Refining an antibody Fv against a PASTA domain-containing protein

The starting design is an antibody Fv that sits against the strands and adjoining loops of a PASTA domain-containing protein from the Bacillus cereus group. All structures here are generated by a model, and the effects on binding are predicted from them, not measured.

Target: QVPKATEQTLKSDRVFLVGDKPTMPNIQGWALRDVMNLAKTLQLNLKPSGTGYVTEQSVAEGTLLQPGTELGVTLVPPLEPQQEAEKP

Starting design: VH: EVQLVESGGGLVQPGGSLRLSCAASGFTINDYRIHWVRQAPGQGLEWVAYINPSISFKSYADSVKGRFTISADTSKNTAYLQMNSLRAEDTAVYYCARDLGPVRVPYSYVAFEYWGQGTLVTVSS VL: DIQMTQSPSSLSASVGDRVTITCRASQSIDNYLAWYQQKPGKAPKLLIYSASKLQSGVPSRFSGSRSGTDFTLTISSLQPEDFATYYCQQDNLAFNTFTFGQGTKVEIK

Folding the sequences together gives this model.
């Protein structure tokens, strides 16, 4: 489920290590800004497509990360709040 | 002309394995999401998995997670569904489908515009 | 997972009748809902995408609408060729899963 932007708990501070190396978190629902911060911190080559919040990631959760790793992400617009009925 | 052709179905015993193929023509598989959908005899449609080949992203229904693996070979323009640890409840016609796409267009719709003819998998002793 | 609850499970109607099929999502899916028609022995056919957009080549007697998490497929005047089973599907990529409703069988009497 994609969190709302104003209520999102940021996960960018929580990267699990195996030994002294970080592993890829599940970044579904992260805003692009948070993914950029992760990529900057871990020296990843970020390749975003779309706008909004992450729905697809090219590096699977749990994968050991190396500097220079390419990280592709697909972003989609945020979910609407409760939609009022309206017909064209 | 866009076409999807499934193959690889057949009769298999419980616990066995099969690999289904979805050969695509009329478009480049790397540009679209490819889905598998199954339908048990007399039952409704169940989405199984999809792949976005351009970034190798895969997603699975909970009912098959851990047992099925979706993949794509862009050089053969073909998607695959590797089915392991098969159970009787996996008996179904398996369809592959392509969404409206393409994956590079922001806000593209992902409803399933093209479907193959289906291939039957029977899991029985 | 997003649950799609479709009703009714089946219905019988006469040629010319207005037929309404409903689908409820267990949570907001925005307008990302598709409707499919399936005839026996055939693959499904896309009718409606984005809740209300008619797919090319689909007759104008088919329409879709949304009210919150409730979605409706309407056939304004049922024709003999509309005997089929109809499925809704949530297709909001934000969830990266694509859940179908259980289907509605439309029988023409």
């Amino acid at each position: 489920q994609v969190p709302k932007a104003t209520e999102q708990t940021l996960k960018s501070d929580r990267v699990f290590l195996v030994g002294d190396k970080p592993t890829m978190p599940n970044i579904q629902g992260w805003a692009l800004r948070d993914v950029m911060n992760l990529a900057k911190t871990l020296q990843l080559n970020l390749k975003p497509s779309g706008t909004g919040y992450v729905t697809e990631q090219s590096v699977a959760e749990g994968t050991l990360l190396q500097p220079g790793t390419e990280l592709g992400v697909t972003l989609v617009p945020p979910l609407e709040p409760q939609q009022e009925a309206e017909k064209p | 002309e866009v076409q999807l052709v499934e193959s690889g179905g057949g009769l298999v015993q419980p616990g066995g394995s099969l690999r289904l193929s979805c050969a695509a023509s009329g478009f480049t598989i790397n540009d679209y999401r490819i889905h598998w959908v199954r339908q048990a005899p007399g039952q409704g449609l169940e989405w199984v998995a999809y792949i976005n080949p351009s970034i190798s992203f895969k997603s699975y229904a909970d009912s098959v997670k851990g047992r099925f693996t979706i993949s794509a070979d862009t050089s053969k323009n073909t998607a695959y569904l590797q089915m392991n640890s098969l159970r009787a409840e996996d008996t179904a016609v398996y369809y592959c489908a392509r969404d409206l796409g393409p994956v590079r267009v922001p806000y593209s719709y992902v409803a399933f515009e093209y479907w193959g003819q289906g291939t039957l998998v029977t899991v029985s002793s | 997972d997003i649950q799609m609850t479709q009703s009714p499970s089946s219905l019988s109607a006469s040629v010319g009748d207005r037929v309404t099929i409903t689908c409820r999502a267990s949570q907001s899916i925005d307008n990302y809902l598709a409707w499919y028609q399936q005839k026996p022995g055939k693959a499904p056919k896309l009718l409606i995408y984005s809740a209300s957009k008619l797919q090319s080549g689909v007759p104008s007697r088919f329409s879709g609408s949304r009210s919150g998490t409730d979605f409706t497929l309407t056939i304004s005047s049922l024709q003999p060729e509309d005997f089929a089973t109809y499925y809704c599907q949530q297709d909001n990529l934000a969830f990266n899963t694509f859940t179908f409703g259980q289907g509605t069988k439309v029988e023409i009497k």

Numbering is sequential along each chain. Heavy-chain residues surround target E56: R33 forms a salt bridge with it, Y50 and N52 hydrogen-bond to it, and I55 and F57 rest against it. Nearby, light-chain L93 and N96 hydrogen-bond to target T55, while light-chain F95 lies against target L79. Each step is compared with the parent, the best design so far.

1. What does heavy-chain N52→A, in CDR-H2, do to binding? Result: Predicted affinity decreases sharply. The asparagine hydrogen-bonds to target E56 and lies against it, whereas alanine has no side-chain donor. The variant cannot be placed reliably, so blaming the missing bond is an inference. The starting design remains the parent.

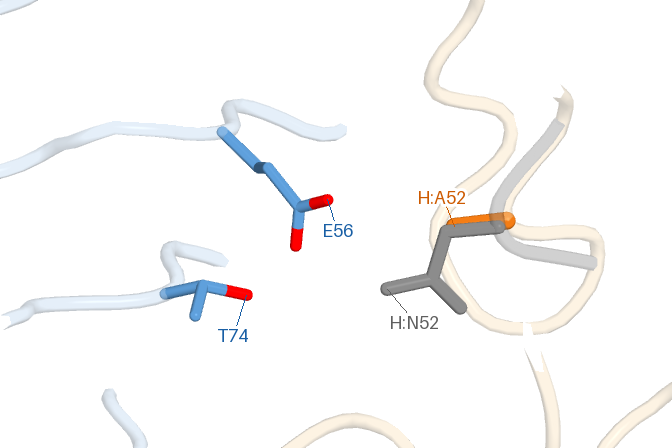
Heavy-chain N52→A, with the old side chain in gray, the new one in orange, and target E56 and T74 in blue. The close-ups each come from a single predicted structure, whose polar contacts are dashed; the text goes by what most predictions agree on, which may be fewer bonds.

2. How do heavy-chain I55→L in CDR-H2 and R104→S in CDR-H3 fare together? Result: The pair is favored by the calculation and carried forward. Isoleucine touches target E56 and S58; leucine, branching farther out, touches S58 and G72. Heavy-chain P106 also gains contact with target G50, while position 104 makes no lasting contact in either form. Better packing is plausible, but neither substitution is tested alone.

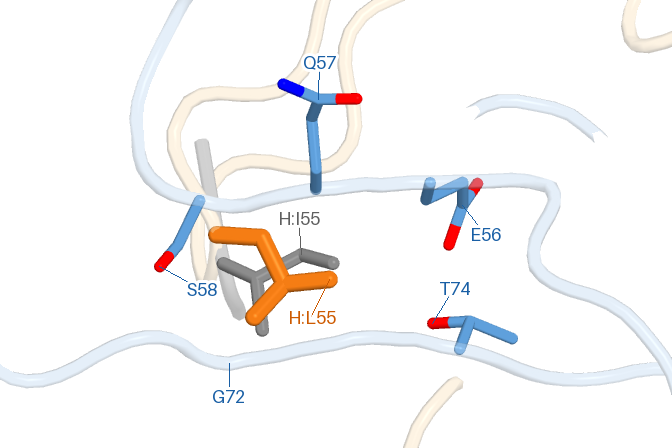
Heavy-chain I55→L beside target E56, S58 and G72.

3. What follows from heavy-chain E113→A in CDR-H3? Result: Predicted affinity is essentially unchanged, and the parent stays. Neither side chain engages the target consistently, which probably explains why removing the charge matters so little.

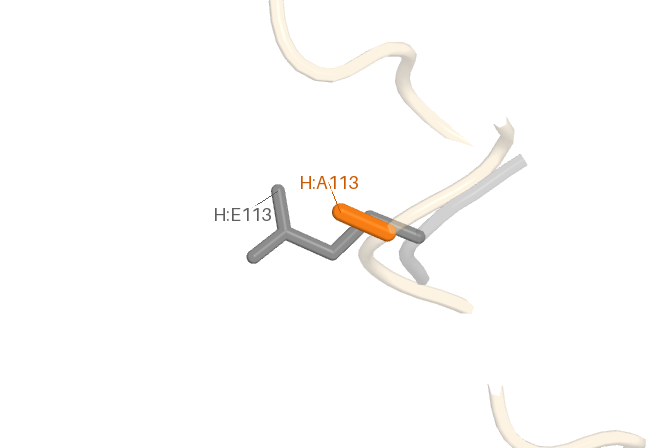
Heavy-chain E113→A, with no target residue near enough to draw.

4. What happens with heavy-chain L55→Q? Result: It is predicted to diminish binding greatly, so leucine stays. Glutamine keeps contact with target S58 and G72, reaches V73 and hydrogen-bonds to T74. However, the pose shifts and light-chain F95 leaves target L79. The new bond may not repay the cost of burying a polar amide.

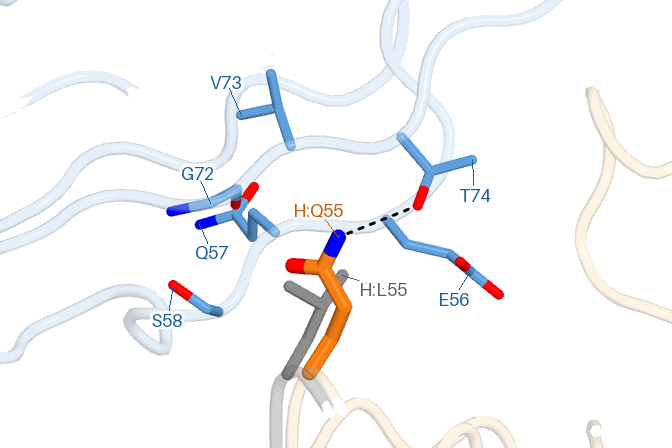
Heavy-chain L55→Q near target S58, G72, V73 and T74.

5. How does heavy-chain F57→L, in CDR-H2, compare with the parent? Result: The calculation strongly disfavors it, and it is dropped. Phenylalanine lies against target E56 and Q57, but with leucine no dependable pose emerges. Both are hydrophobic, suggesting that the ring's size and flat shape matter.

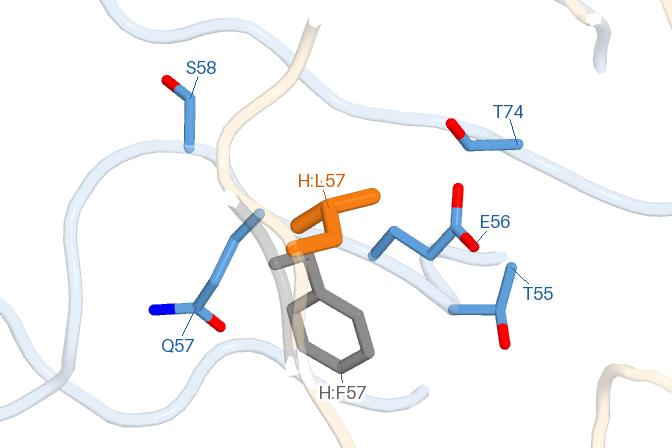
Heavy-chain F57→L, overlaid on the parent's pose, beside target E56 and Q57.

6. What is the effect of light-chain N96→R in CDR-L3? Result: Predicted affinity increases, and this variant becomes the parent. Arginine gives up asparagine's hydrogen bond to the target T55 side chain but keeps those to target Q28 and the T55 backbone. Its longer side chain also rests against Q28, which may explain the gain.

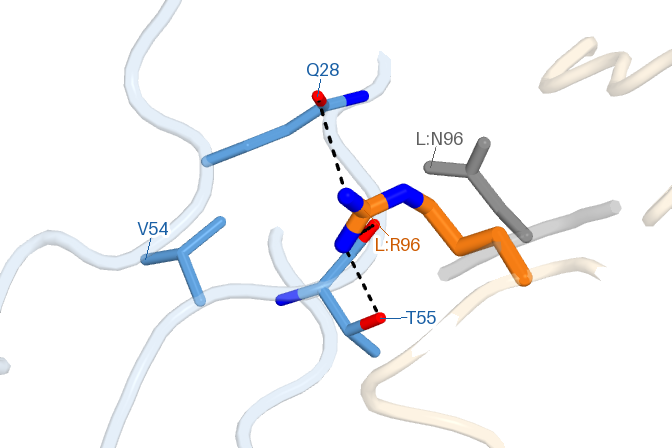
Light-chain N96→R with target Q28, V54 and T55.

7. What if heavy-chain F57→H is paired with heavy-chain P106→Q in CDR-H3? Result: A large decrease in predicted affinity leaves the parent in place. Histidine still touches target E56 but trades packing against Q57 for a hydrogen bond to its backbone. Glutamine loses proline's contact with target G50, and heavy-chain Y107 disengages from target T51 and P77. Either substitution could be responsible.

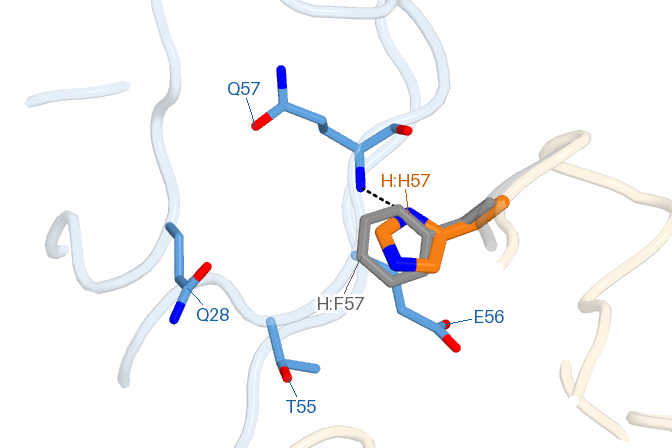
Heavy-chain F57→H near target Q28, T55, E56 and Q57.

8. How do heavy-chain R33→K and F57→W combine with light-chain D30→R and N92→W? Result: The set is heavily disfavored by the calculation and discarded. In the parent, R33 (CDR-H1) and F57 engage target E56, D30 (CDR-L1) sits near the like-charged target E80, and N92 (CDR-L3) grazes target L79. Lysine keeps the charge but lacks arginine's geometry, and the tryptophans add bulk. Without a trustworthy pose, the cause remains unresolved.

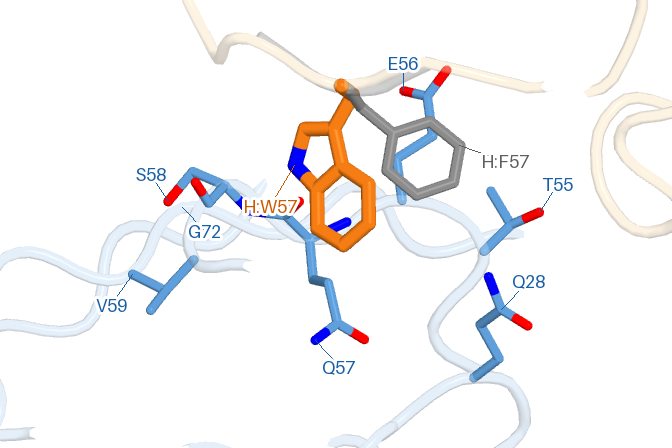
Heavy-chain F57→W, overlaid on the parent's pose, near target T55, E56 and Q57.

9. What about heavy-chain R33→F and F57→K with light-chain D30→R and R96→S? Result: Predicted affinity decreases steeply, and none is kept. The variant's placement is uncertain, but phenylalanine cannot form the salt bridge to target E56, lysine lacks the ring that covers it, and serine has less reach toward target Q28. Arginine near target E80 looks complementary, yet neither this step nor the previous one isolates it.

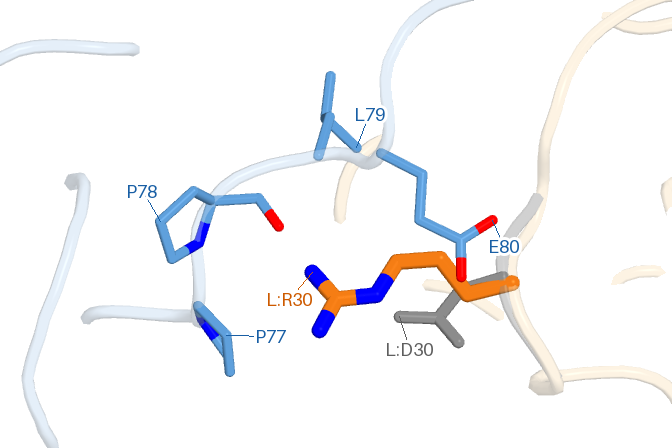
Light-chain D30→R, overlaid on the parent's pose, near target P77, P78, L79 and E80.

10. What does light-chain F95→R in CDR-L3 change? Result: Computed binding stays about level, and phenylalanine is retained. Arginine also lies against target L79, presumably using its aliphatic stem. Heavy-chain Y107 loses its contacts with target T51 and P77, suggesting that these are dispensable.

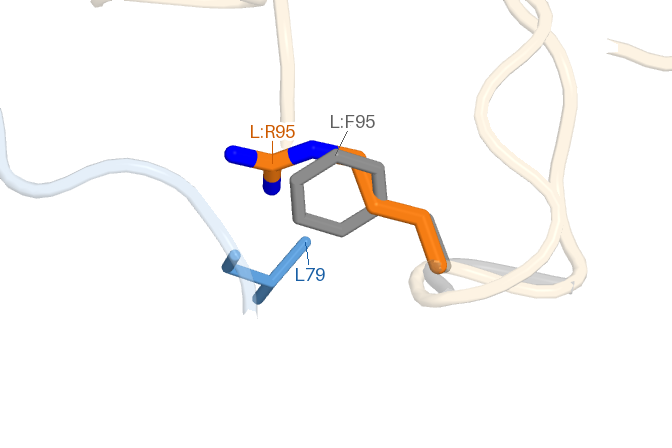
Light-chain F95→R beside target L79.

11. How does the design respond to heavy-chain N52→E and Y107→R? Result: The pair is predicted to diminish binding severely and is set aside. In the parent, N52 hydrogen-bonds to target E56, while Y107 bonds to target T51 and touches P77. Glutamate could repel E56, but with no reliable pose and both positions changed, that remains an inference.

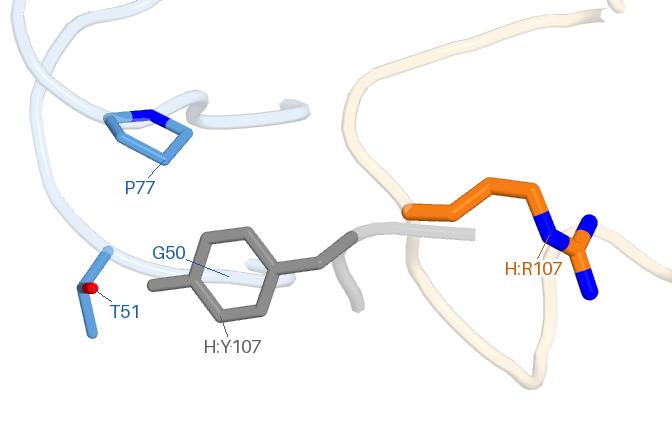
Heavy-chain Y107→R, overlaid on the parent's pose, with target G50, T51 and P77.

12. What comes of heavy-chain L55→S? Result: Predicted affinity decreases markedly, so the parent stands. Leucine spans target E56, S58 and G72 in this parent, whereas serine reaches only S58. A small polar side chain seems to leave too much of this patch uncovered.

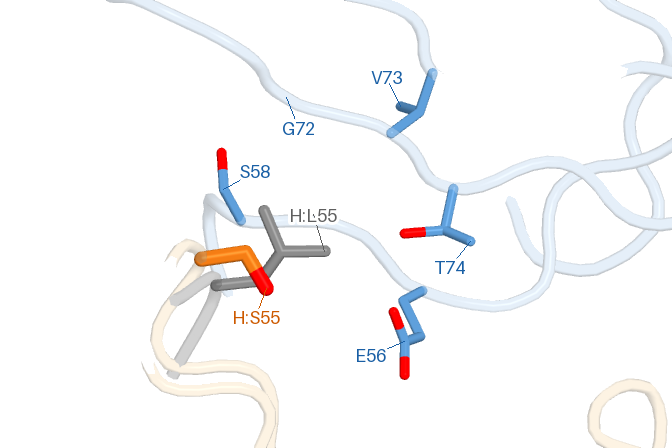
Heavy-chain L55→S near target E56, S58 and G72.

13. What happens when heavy-chain Y107→T and S108→G (CDR-H3) join light-chain D91→G and N92→I (CDR-L3)? Result: The combination is predicted to boost binding and becomes the parent. Threonine gives up tyrosine's bonds to target T51 and only brushes P77, while G108 newly grazes target V76 and P77. Isoleucine settles against target L79, which asparagine hardly reaches; position 91 has no stable contact either way. Heavy-chain L55 adds target V73, and heavy-chain P106 adds target S49 and T74. Smaller CDR-H3 residues may allow a closer fit, though no single substitution can take the credit.

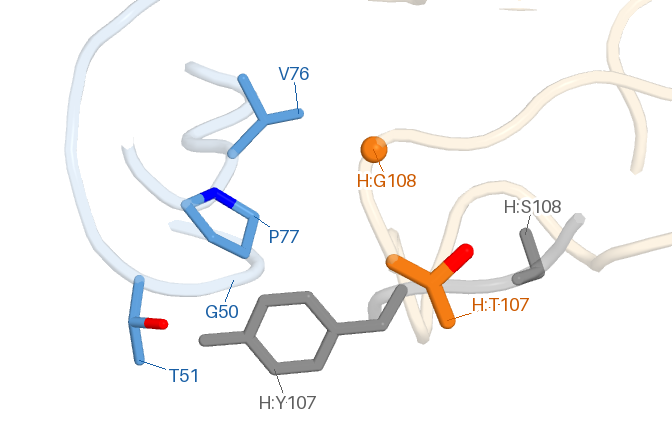
Heavy-chain Y107→T and S108→G with target G50, T51, V76 and P77.

14. How does heavy-chain L55→A fare? Result: It is strongly disfavored by the calculation, and leucine remains. Leucine now covers target E56, S58, G72 and V73, a patch probably too broad for a methyl group. The alanine variant yields no convincing pose.

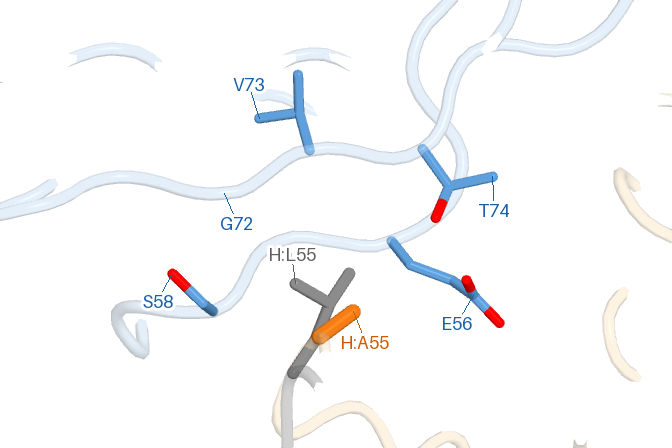
Heavy-chain L55→A, overlaid on the parent's pose, near target E56, S58, G72 and V73.

15. What is the effect of light-chain S28→P in CDR-L1? Result: Predicted affinity hardly moves, and serine is kept. Serine hydrogen-bonds to target E80 and pairs backbone to backbone with target Q83. Proline, which has no donor, makes no persistent contact; the pose shifts, and light-chain D30 loses its bond to the E80 backbone. The contacts do not explain why this costs so little.

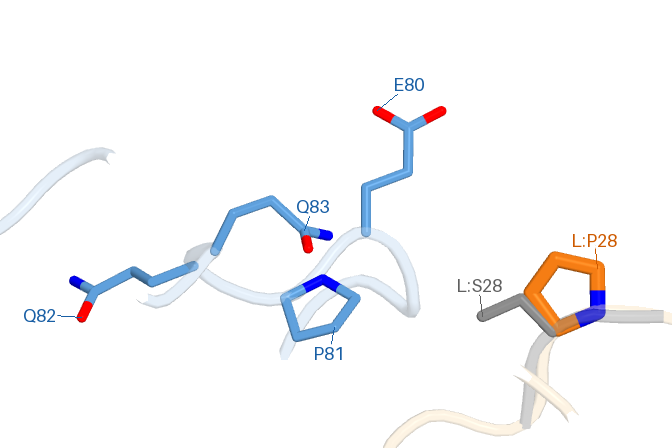
Light-chain S28→P beside target E80, P81, Q82 and Q83.

16. What do heavy-chain Y50→W (CDR-H2) and light-chain L93→D (CDR-L3) do together? Result: Predicted affinity decreases greatly, and both are dropped. Tryptophan preserves tyrosine's hydrogen bonding and packing with target E56. Aspartate hydrogen-bonds to target T55 but loses leucine's backbone bond there and its packing against T55 and V76. Heavy-chain L55 also loses target E56 and V73, and heavy-chain P106 loses target S49. Charge on a nonpolar patch, a bulkier ring, or both may loosen the fit.

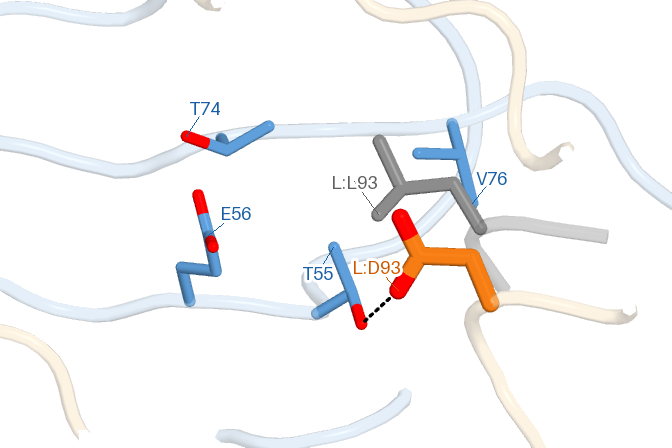
Light-chain L93→D near target T55, E56, T74 and V76.

The best design overall comes from step 13: VH: EVQLVESGGGLVQPGGSLRLSCAASGFTINDYRIHWVRQAPGQGLEWVAYINPSLSFKSYADSVKGRFTISADTSKNTAYLQMNSLRAEDTAVYYCARDLGPVSVPTGYVAFEYWGQGTLVTVSS VL: DIQMTQSPSSLSASVGDRVTITCRASQSIDNYLAWYQQKPGKAPKLLIYSASKLQSGVPSRFSGSRSGTDFTLTISSLQPEDFATYYCQQGILAFRTFTFGQGTKVEIK

It carries heavy-chain I55→L, R104→S, Y107→T and S108→G, with light-chain D91→G, N92→I and N96→R. Its predicted affinity is far above that of the starting design, and its interface is modelled with confidence.

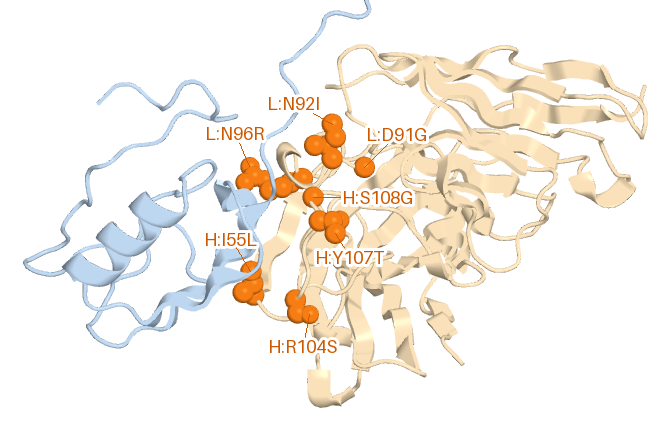
The final complex, with the target in pale blue, the binder in pale orange, and side chains that differ from the start as orange spheres.

Against this target, the predictions favor surrounding target E56 with a positive charge and hydrogen-bond donors, supplied by heavy-chain R33, Y50 and N52. Beside them, they favor phenylalanine at heavy-chain 57 and a sizeable aliphatic residue, leucine, at heavy-chain 55. Heavy-chain P106 covers target S49, G50 and T74, with small residues following it in the favored combination.

On the light chain, the calculation prefers the long donor R96 facing target Q28 and T55. The best design also sets nonpolar light-chain L93 against target T55 and V76, and I92 against target L79, though neither is tested alone. Light-chain 28 and 95 and heavy-chain 113 tolerate the substitutions tried.

The predictions argue against removing the donor at heavy-chain 52, putting small or polar residues at heavy-chain 55, or replacing the phenyl ring at heavy-chain 57. Less directly, they caution against acids at heavy-chain 52 or light-chain 93. A new hydrogen bond alone is a poor guide: each predicted gain here comes with new packing while the polar contacts to target E56 are preserved.